Binder recognition of a Bacteroidota cytidylyltransferase domain

The target was a cytidylyltransferase domain-containing protein from Bacteroidota, and the sequence used may represent a single domain of it.

Target sequence: MDKIAFFLPARKGSERVKNKNTRSFAGIEGGLVENKIRQLLSTKHVDEIILSTNDEVCMEVAQKFTLDSRLRIVARPDNLCLSSTNLQDLICYVPTITDADHILWGHVTTPLAGANEYDKGIELYLSNFMKVMIHWLG

The starting design was a 66-residue minibinder: MKRKKLKYKHNGEVYYFHIRMLPLPVDDDDEDDVIYLVVITVGHRGRKRRIIFLFFDEDEANDIFN

Modelled complex:
């Protein structure tokens, strides 16, 4: 059975440093990161959740969930946390931090992603991707 | 479906990318919904890994594909 990981990048600065005027109104400490981790831990098909971050606040939020062995907090090298970092460099990096054969890539800000949507997407990927691969080879 | 292949040099080593974009219907009693998969097969040192992006917006999927 192929291992499925979810790569969740969250770099410092991508969250916009503190919209301090009104954005703590819901008392959301770690809000988007915590919410996404809870969604991913509720999935049936994700075997490994990799929080790739250089942000200490994100790391602290994720510590609440480390009893679940699926969650891994991986410090991302600073040279891969720049706004100028090419996506291709990050794509080359991801295989170095997991042995998973399939790696989903998502962000804390993905708009319609609950656990059910991720599980459905994985099911569609597996059934259709393998079918398309066979078609191309035949 | 769209596909392309390219080579990318990362830290002095060559990586092979096979990029495919597949629109898939969402079978949730509403057949007009479409998920766009962008699947990047990354080949390096004889091993292949598949990185999967899921989008609901074709323009976002095209940004990754291109």
């Amino acid at each position: 059975m192929d291992k499925i990981a979810f790569f969740l990048p969250a770099r410092k600065g991508s969250e916009r440093v503190k919209n301090k005027n009104t954005r703590s109104f819901a008392g959301i400490e770690g809000g988007l990161v915590e919410n996404k981790i809870r969604q991913l831990l509720s999935t049936k098909h994700v075997d490994e959740i990799i929080l790739s971050t250089n942000d200490e606040v994100c790391m602290e939020v994720a510590q609440k969930f480390t009893l679940d062995s699926r969650l891994r907090i991986v410090a991302r090298p600073d040279n891969l946390c720049l706004s100028s970092t090419n996506l291709q460099d990050l794509i080359c990096y991801v295989p170095t931090i997991t042995d998973a054969d399939h790696i989903l890539w998502g962000h804390v800000t993905t708009p319609l992603a609950g656990a059910n949507e991720y599980d459905k997407g994985i099911e569609l990927y597996l059934s259709n991707f393998m079918k398309v691969m066979i078609h191309w080879l035949g | 479906m769209k596909r392309k292949k390219l080579k990318y040099k990362h830290n002095g080593e060559v990586y092979y990318f096979h990029i495919r974009m597949l629109p898939l219907p969402v079978d949730d009693d509403d057949e007009d919904d479409v998920i766009y998969l962008v699947v990047i097969t990354v080949g390096h040192r004889g091993r292949k890994r598949r990185i999967i992006f899921l989008f609901f917006d074709e323009d976002e999927a095209n940004d990754i594909f291109n």

The site comprised a target strand at H102 to W105, a preceding helical stretch from L87 to T96, the acidic loop between them, and a helical surface running from E117 to L137. The binder's fourth strand paired with the target strand through backbone hydrogen bonds, while its other strands laid side chains against the helices. All structures and binding effects described here were computed, not measured. Each candidate was made from, and compared with, the best design so far, called the incumbent.

1. The replacement set M1I+L24F+R49E was predicted to underperform the incumbent. Binder R49, on the fourth strand, had hydrogen-bonded to the backbone of target P95, T98 and A100. Glutamate kept only a contact with P95, and nearby binder R47 lost its bonds to target D99 and D101. An acidic side chain cannot donate to backbone carbonyls and was probably unwelcome beside these aspartates. F24 also shifted from target L124 to N128, so the loss could not be assigned to R49E alone; position 1 made no lasting contact.

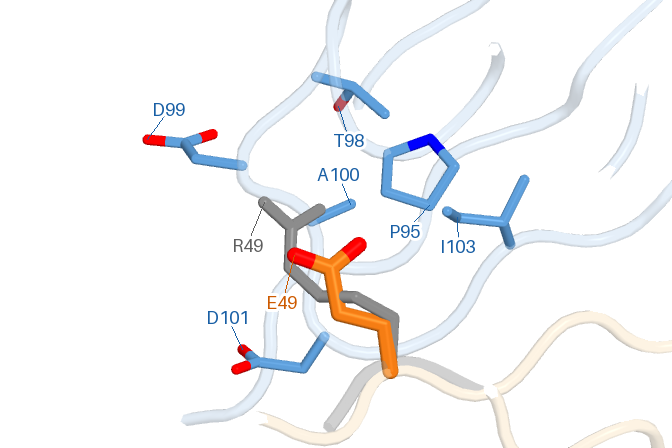
Close-up of R49E near target P95, T98, D99, A100 and D101, with the old side chain gray, the new one orange and target residues blue. Dashes in these pictures mark polar contacts in a single prediction; the discussion ignores those that don't recur across predictions.

2. Under R3E+R20F+L22F, predicted affinity for the target held steady. On the binder's second strand, F20 gave up the arginine's contact with target W136, and F22 remained unengaged. E3 grazed W136 much as R3 had. Neither new ring found a stable partner in this candidate.

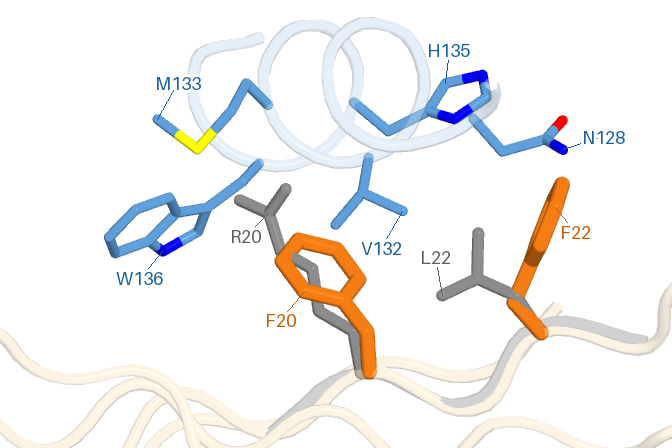
Close-up of R20F+L22F with target N128, V132, M133, H135 and W136.

3. Modelled binding after R50N+L54M was unchanged. Binder N50 lost the arginine's contact with target F129 but kept the backbone bonds to D101 and I103, which need no particular side chain. Farther along the strand, M54 reached target L104 and I122 as well as G121, and binder M1 and R3 met H135. The added contacts brought no net advantage.

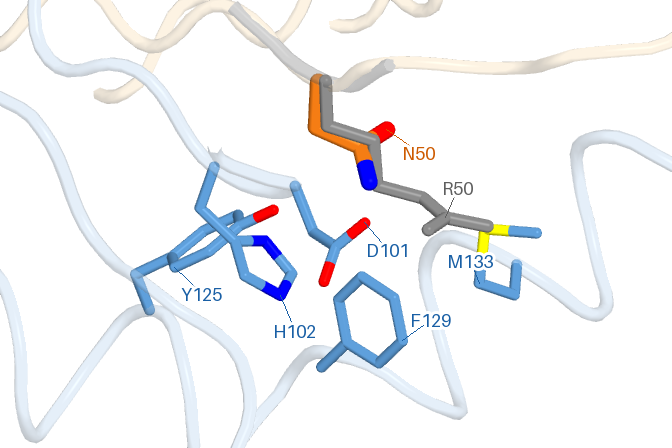
Close-up of R50N with target D101, H102, Y125, F129 and M133.

4. The D27S+F56Y variant appeared, by prediction, to bind about as strongly as the incumbent. Both replacements lay in binder loops. S27 gave up a marginal contact with target K120, Y56 settled more fully against L112, and binder R20 picked up V132. These peripheral adjustments were apparently small or offsetting.

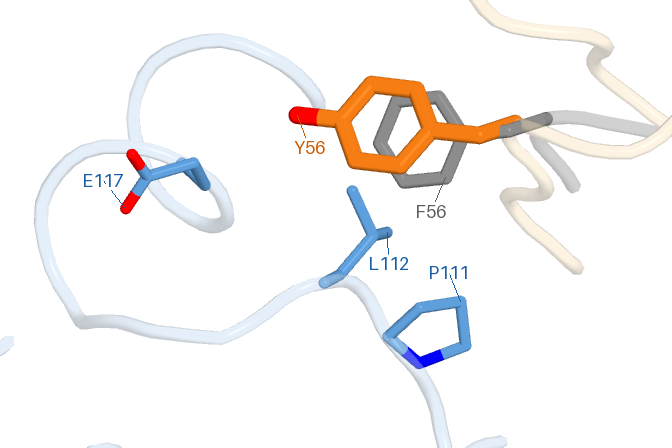
Close-up of F56Y with target P111, L112 and E117.

5. For R3Q+D27N, computed binding stayed level with the incumbent's. Neutralizing the two binder charges removed only glancing contacts, with target W136 and K120 respectively, while binder R20 again met V132. The acidic D27 had seemingly gained little from its proximity to the lysine.

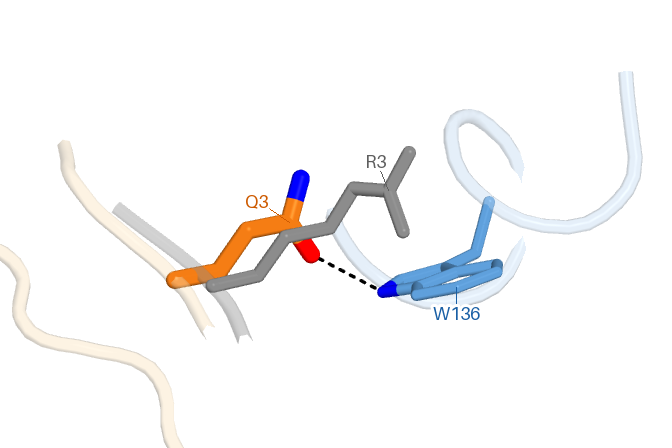
Close-up of R3Q with target W136.

6. The set R3I+V26I+F56I matched the incumbent in the predictions. Binder I3 made no lasting contact, and loop residue 26 traded a light touch on target K120 for one on L124. I56 rested against L112, as tyrosine had, suggesting that this spot accepted aliphatic and aromatic side chains alike.

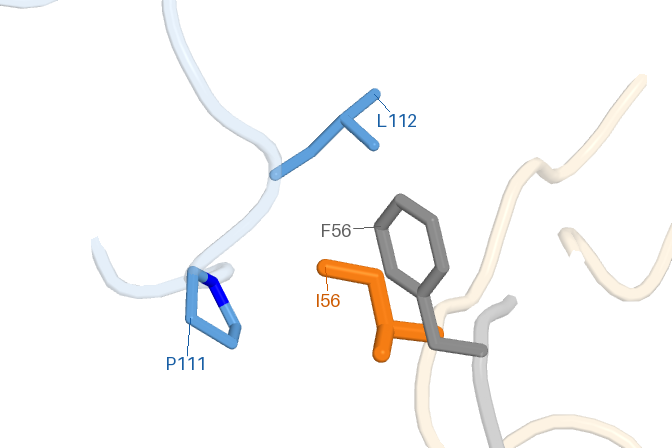
Close-up of F56I with target P111 and L112.

7. With R3Q+D28P, expected affinity neither rose nor fell. Glutamine again dropped the faint contact between binder position 3 and target W136. Loop position 28 was clear of the target before and after, so any stiffening by proline had no evident bearing on the interface.

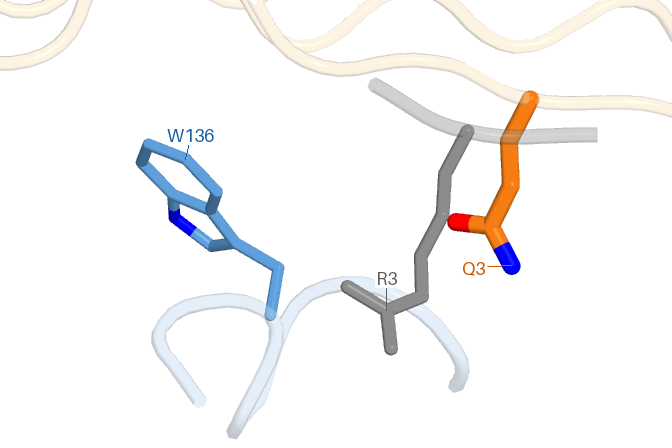
Close-up of R3Q with target W136.

8. Binding after D28N+V42W+I51L was predicted to be weaker. On the binder's third strand, W42 pressed against target I91 and P95, where valine had only skimmed I91. L51 kept I91, I103 and W105 but lost V94, and N28 brushed K120. Binder R49 also lost its hydrogen bond to P95, and I52 its side-chain contact with I103. The bulky indole or the altered branching at 51 may have disturbed the seating of the paired strand.

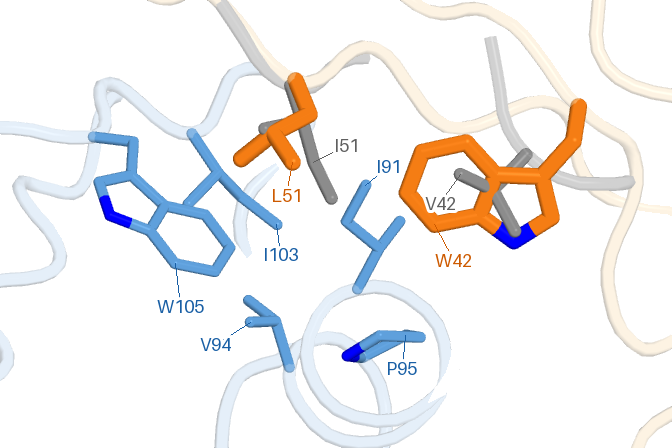
Close-up of I51L and V42W with target I91, V94, P95, I103 and W105.

9. The L6M+R50N+I64F variant seemed, in the model, to bind more strongly than the incumbent, and it took that place. F64, on the binder's helix, lay against target L87, which isoleucine had hardly reached. N50 exchanged the F129 contact for a hydrogen bond to Y125, and M6 grazed Q88. Better coverage of the nonpolar L87 was a plausible cause, since R50N had brought no gain in candidate 3, but no replacement was isolated.

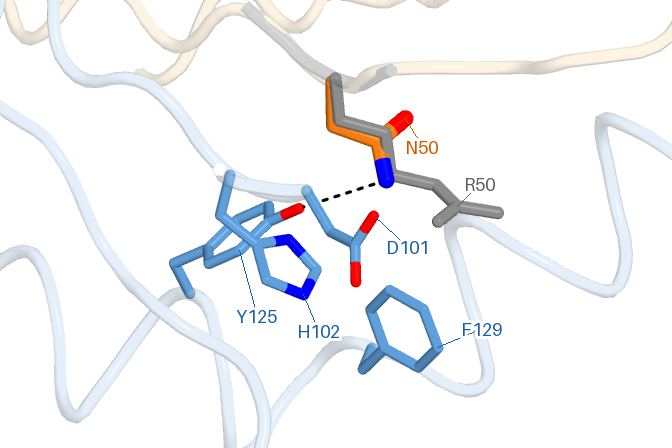
Close-up of R50N with target D101, H102, Y125 and F129.

10. For H10W+L54M, predicted binding improved on the incumbent's, and both replacements were carried forward. Binder H10, on the first strand, had touched target C92 and hydrogen-bonded to D89. Tryptophan gave up that bond but spread across D89, C92, Y93 and T96. M54 moved from G121 to Y118, and binder N50 lost its bond to Y125. The broad indole probably suited this helical face, although the methionine, part of a neutral pair earlier, may have contributed here.

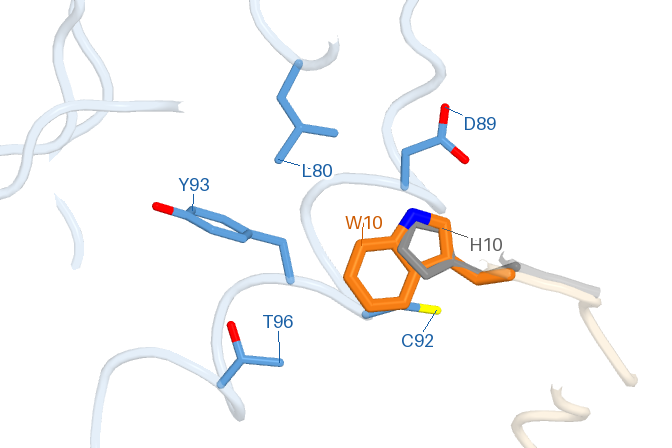
Close-up of H10W with target L80, D89, C92, Y93 and T96.

11. The set Y8R+R20E+R47K was computed to equal the incumbent. Binder R8 replaced the tyrosine's hydrogen bonds to target N86 and D89 with a salt bridge to D89. K47 lost the arginine's bonds to D99 and D101, and E20 loosened its hold on V132. Binder N50 regained Y125 and I51 met V94. Gains may have balanced losses, or the bonds made by R47 may have been worth little.

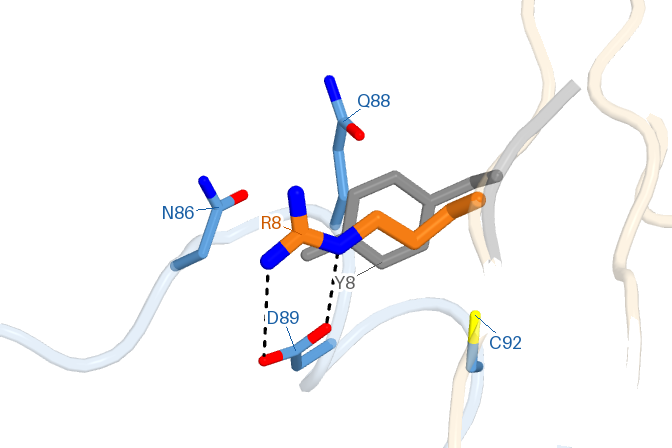
Close-up of Y8R with target N86, Q88, D89 and C92.

12. Under R20F+I35M, modelled affinity held steady. Binder F20 left target V132 for F129 and M133, while M35, on the third strand, made firmer contact with G121 and L124. The bond from binder N50 to Y125 reappeared. The contacts did not explain why this added nonpolar packing yielded nothing.

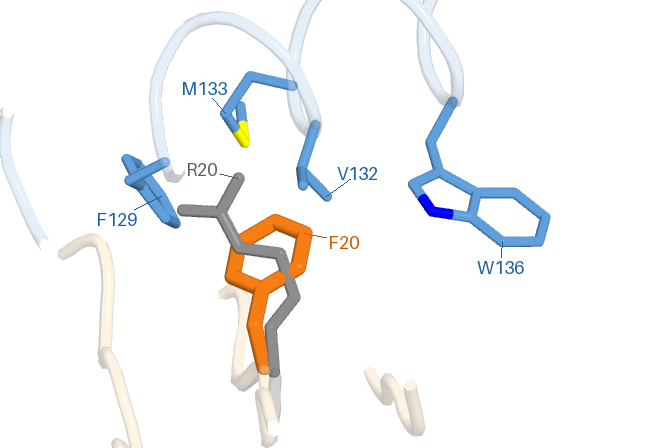
Close-up of R20F with target F129, V132, M133 and W136.

13. Predicted binding after L24F+I35Q+F64L was weaker. Binder F24 kept target L124 but lost N128, polar Q35 only skirted E117 and G121, and L64 withdrew to the edge of L87. Binder V26 also lost K120, though N50 bonded to Y125. The result fitted a preference for a ring at 64, but L24F had now appeared in two weaker candidates and could also have been responsible.

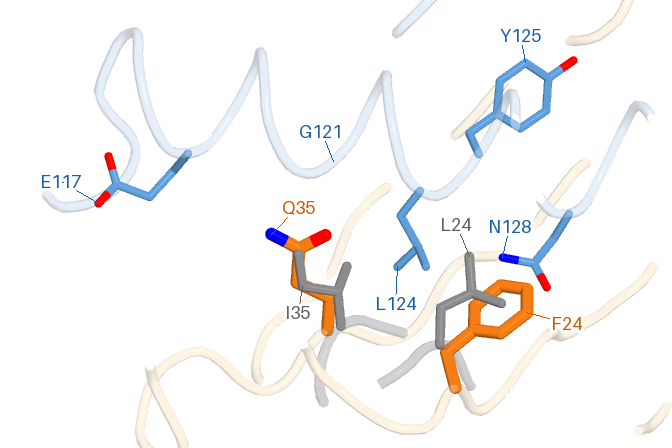
Close-up of L24F+I35Q with target E117, G121, L124, Y125 and N128.

14. The I19T+R20F variant was predicted to bind more strongly than the incumbent and succeeded it. Binder F20 now lay against target V132, H135 and W136, where arginine had met only V132. Position 19 had no stable contact in either form. Binder M1 gained H135 and N50 bonded to Y125, while I52 lost H102. Because R20F had featured in two neutral candidates, the ring alone was an insufficient explanation; neighboring T19 may have helped orient it toward the target's aromatic residues.

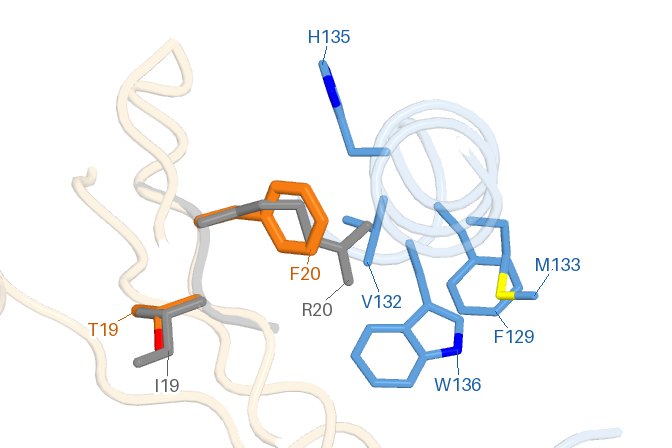
Close-up of R20F and I19T with target F129, V132, M133, H135 and W136.

15. For V34I+N62E, expected binding remained at the incumbent's level. Binder position 34, on the third strand, and position 62, on the helix, stayed clear of the target. Neither the extra carbon nor the new charge had a partner across the interface.

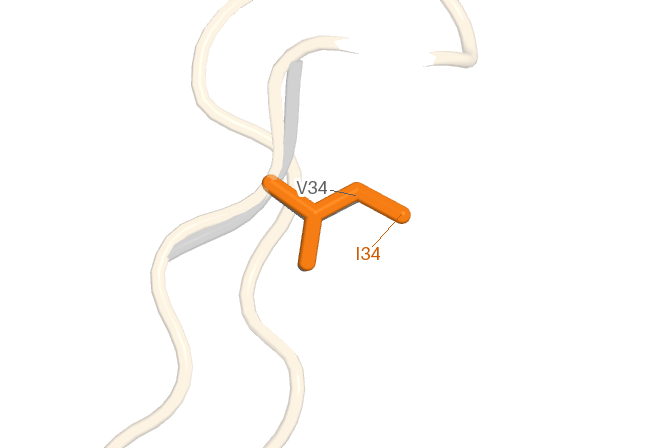
Close-up of V34I, with no target residue near enough to be drawn.

16. The pair E31P+V34I matched the incumbent in computed binding. Neither binder loop position 31 nor position 34 engaged the target before or after. Binder K48 lost its contact with target W136, apparently at little cost.

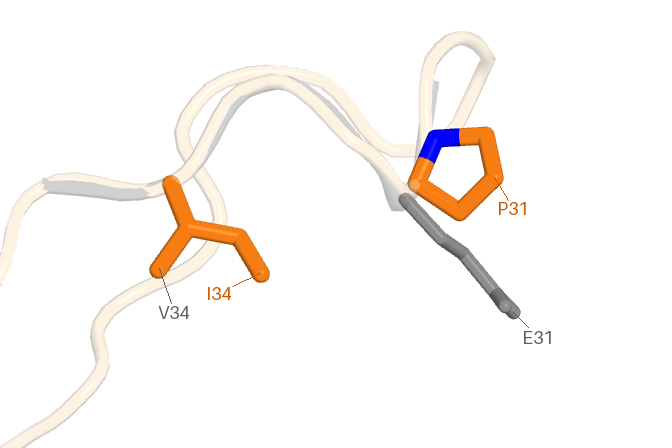
Close-up of E31P+V34I, with no target residue near enough to be drawn.

17. Under L22F+K48P, predicted affinity was unaltered. Binder F22 closed in on target V132, while P48, on the fourth strand, gave up W136. Elsewhere, binder R3 took up W136 as T41 released it, N50 traded Y125 for F129, I52 regained H102 and M54 lost Y118. The contacts appeared to have been redistributed without net benefit.

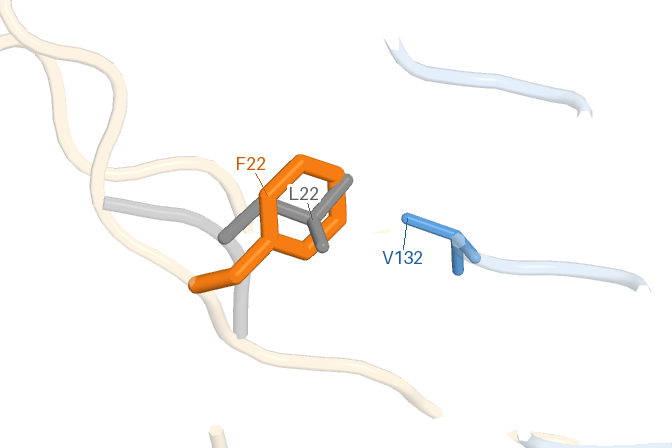
Close-up of L22F with target V132.

18. Modelled binding after Y15W+F17A+R49H was weaker. Binder W15 added target P95 to its contact with C92, but alanine abandoned the patch of Q88, I91 and C92 that F17 had covered. H49 retained the backbone bond to A100 and lost those to P95 and T98. Binder Y8 and N50 lost their side-chain hydrogen bonds as well. Both the missing ring and the histidine's shorter reach were likely causes.

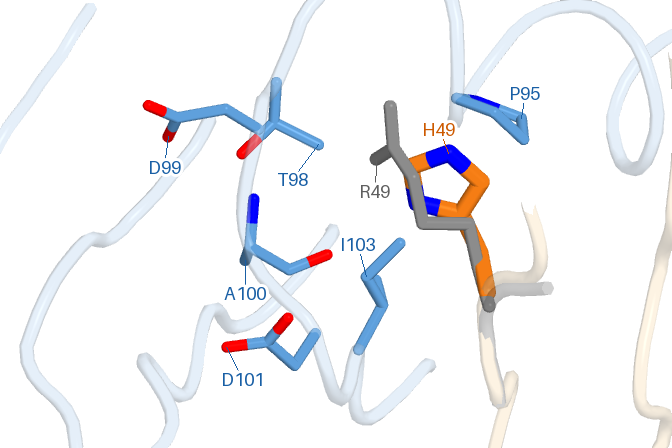
Close-up of R49H with target P95, T98, D99, A100, D101 and I103.

The best design overall was candidate 14, carrying L6M+H10W+I19T+R20F+R50N+L54M+I64F. It was predicted to bind far better than the starting design, and its interface was modelled with confidence.

Final sequence: MKRKKMKYKWNGEVYYFHTFMLPLPVDDDDEDDVIYLVVITVGHRGRKRNIIFMFFDEDEANDFFN

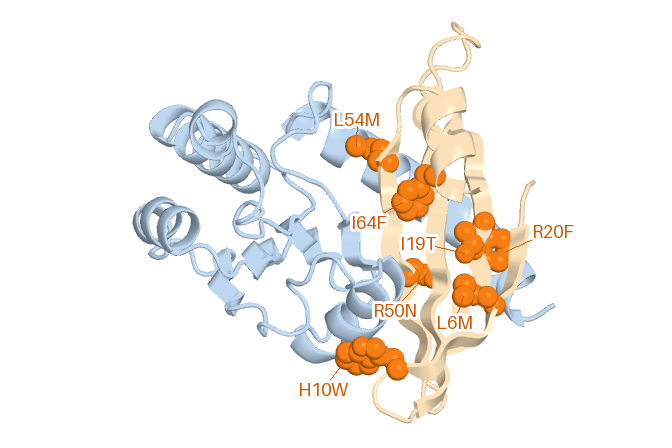
The whole final complex, with the target pale blue, the binder pale orange and side chains that differ from the start as orange spheres.

The predictions favored a binder built around strand pairing, with binder positions 50 and 52 bonded to the backbone of target D101, I103 and W105. Nonpolar I51, I52 and F53 covered the adjoining surface, including target I91, L104, W105 and Y125. Binder position 49 appeared to need a long hydrogen-bond donor such as arginine, since every candidate that lost its bond to target P95 was predicted to be weaker. The bond from binder N50 to Y125 came and went without tracking the outcome.

On the flanking helices, the predictions favored aromatic binder side chains at particular places: W10 over target C92, Y93 and T96, F17 over I91 and C92, F64 against L87, and F20, accompanied by T19, against V132, H135 and W136. These preferences were inferred from combined replacements. Binder positions 3, 27, 31, 34, 56 and 62 tolerated the changes tried. The predictions argued against an acidic or shorter residue at 49, removal of the ring at 17 or 64, phenylalanine at 24, and tryptophan at 42 together with leucine at 51.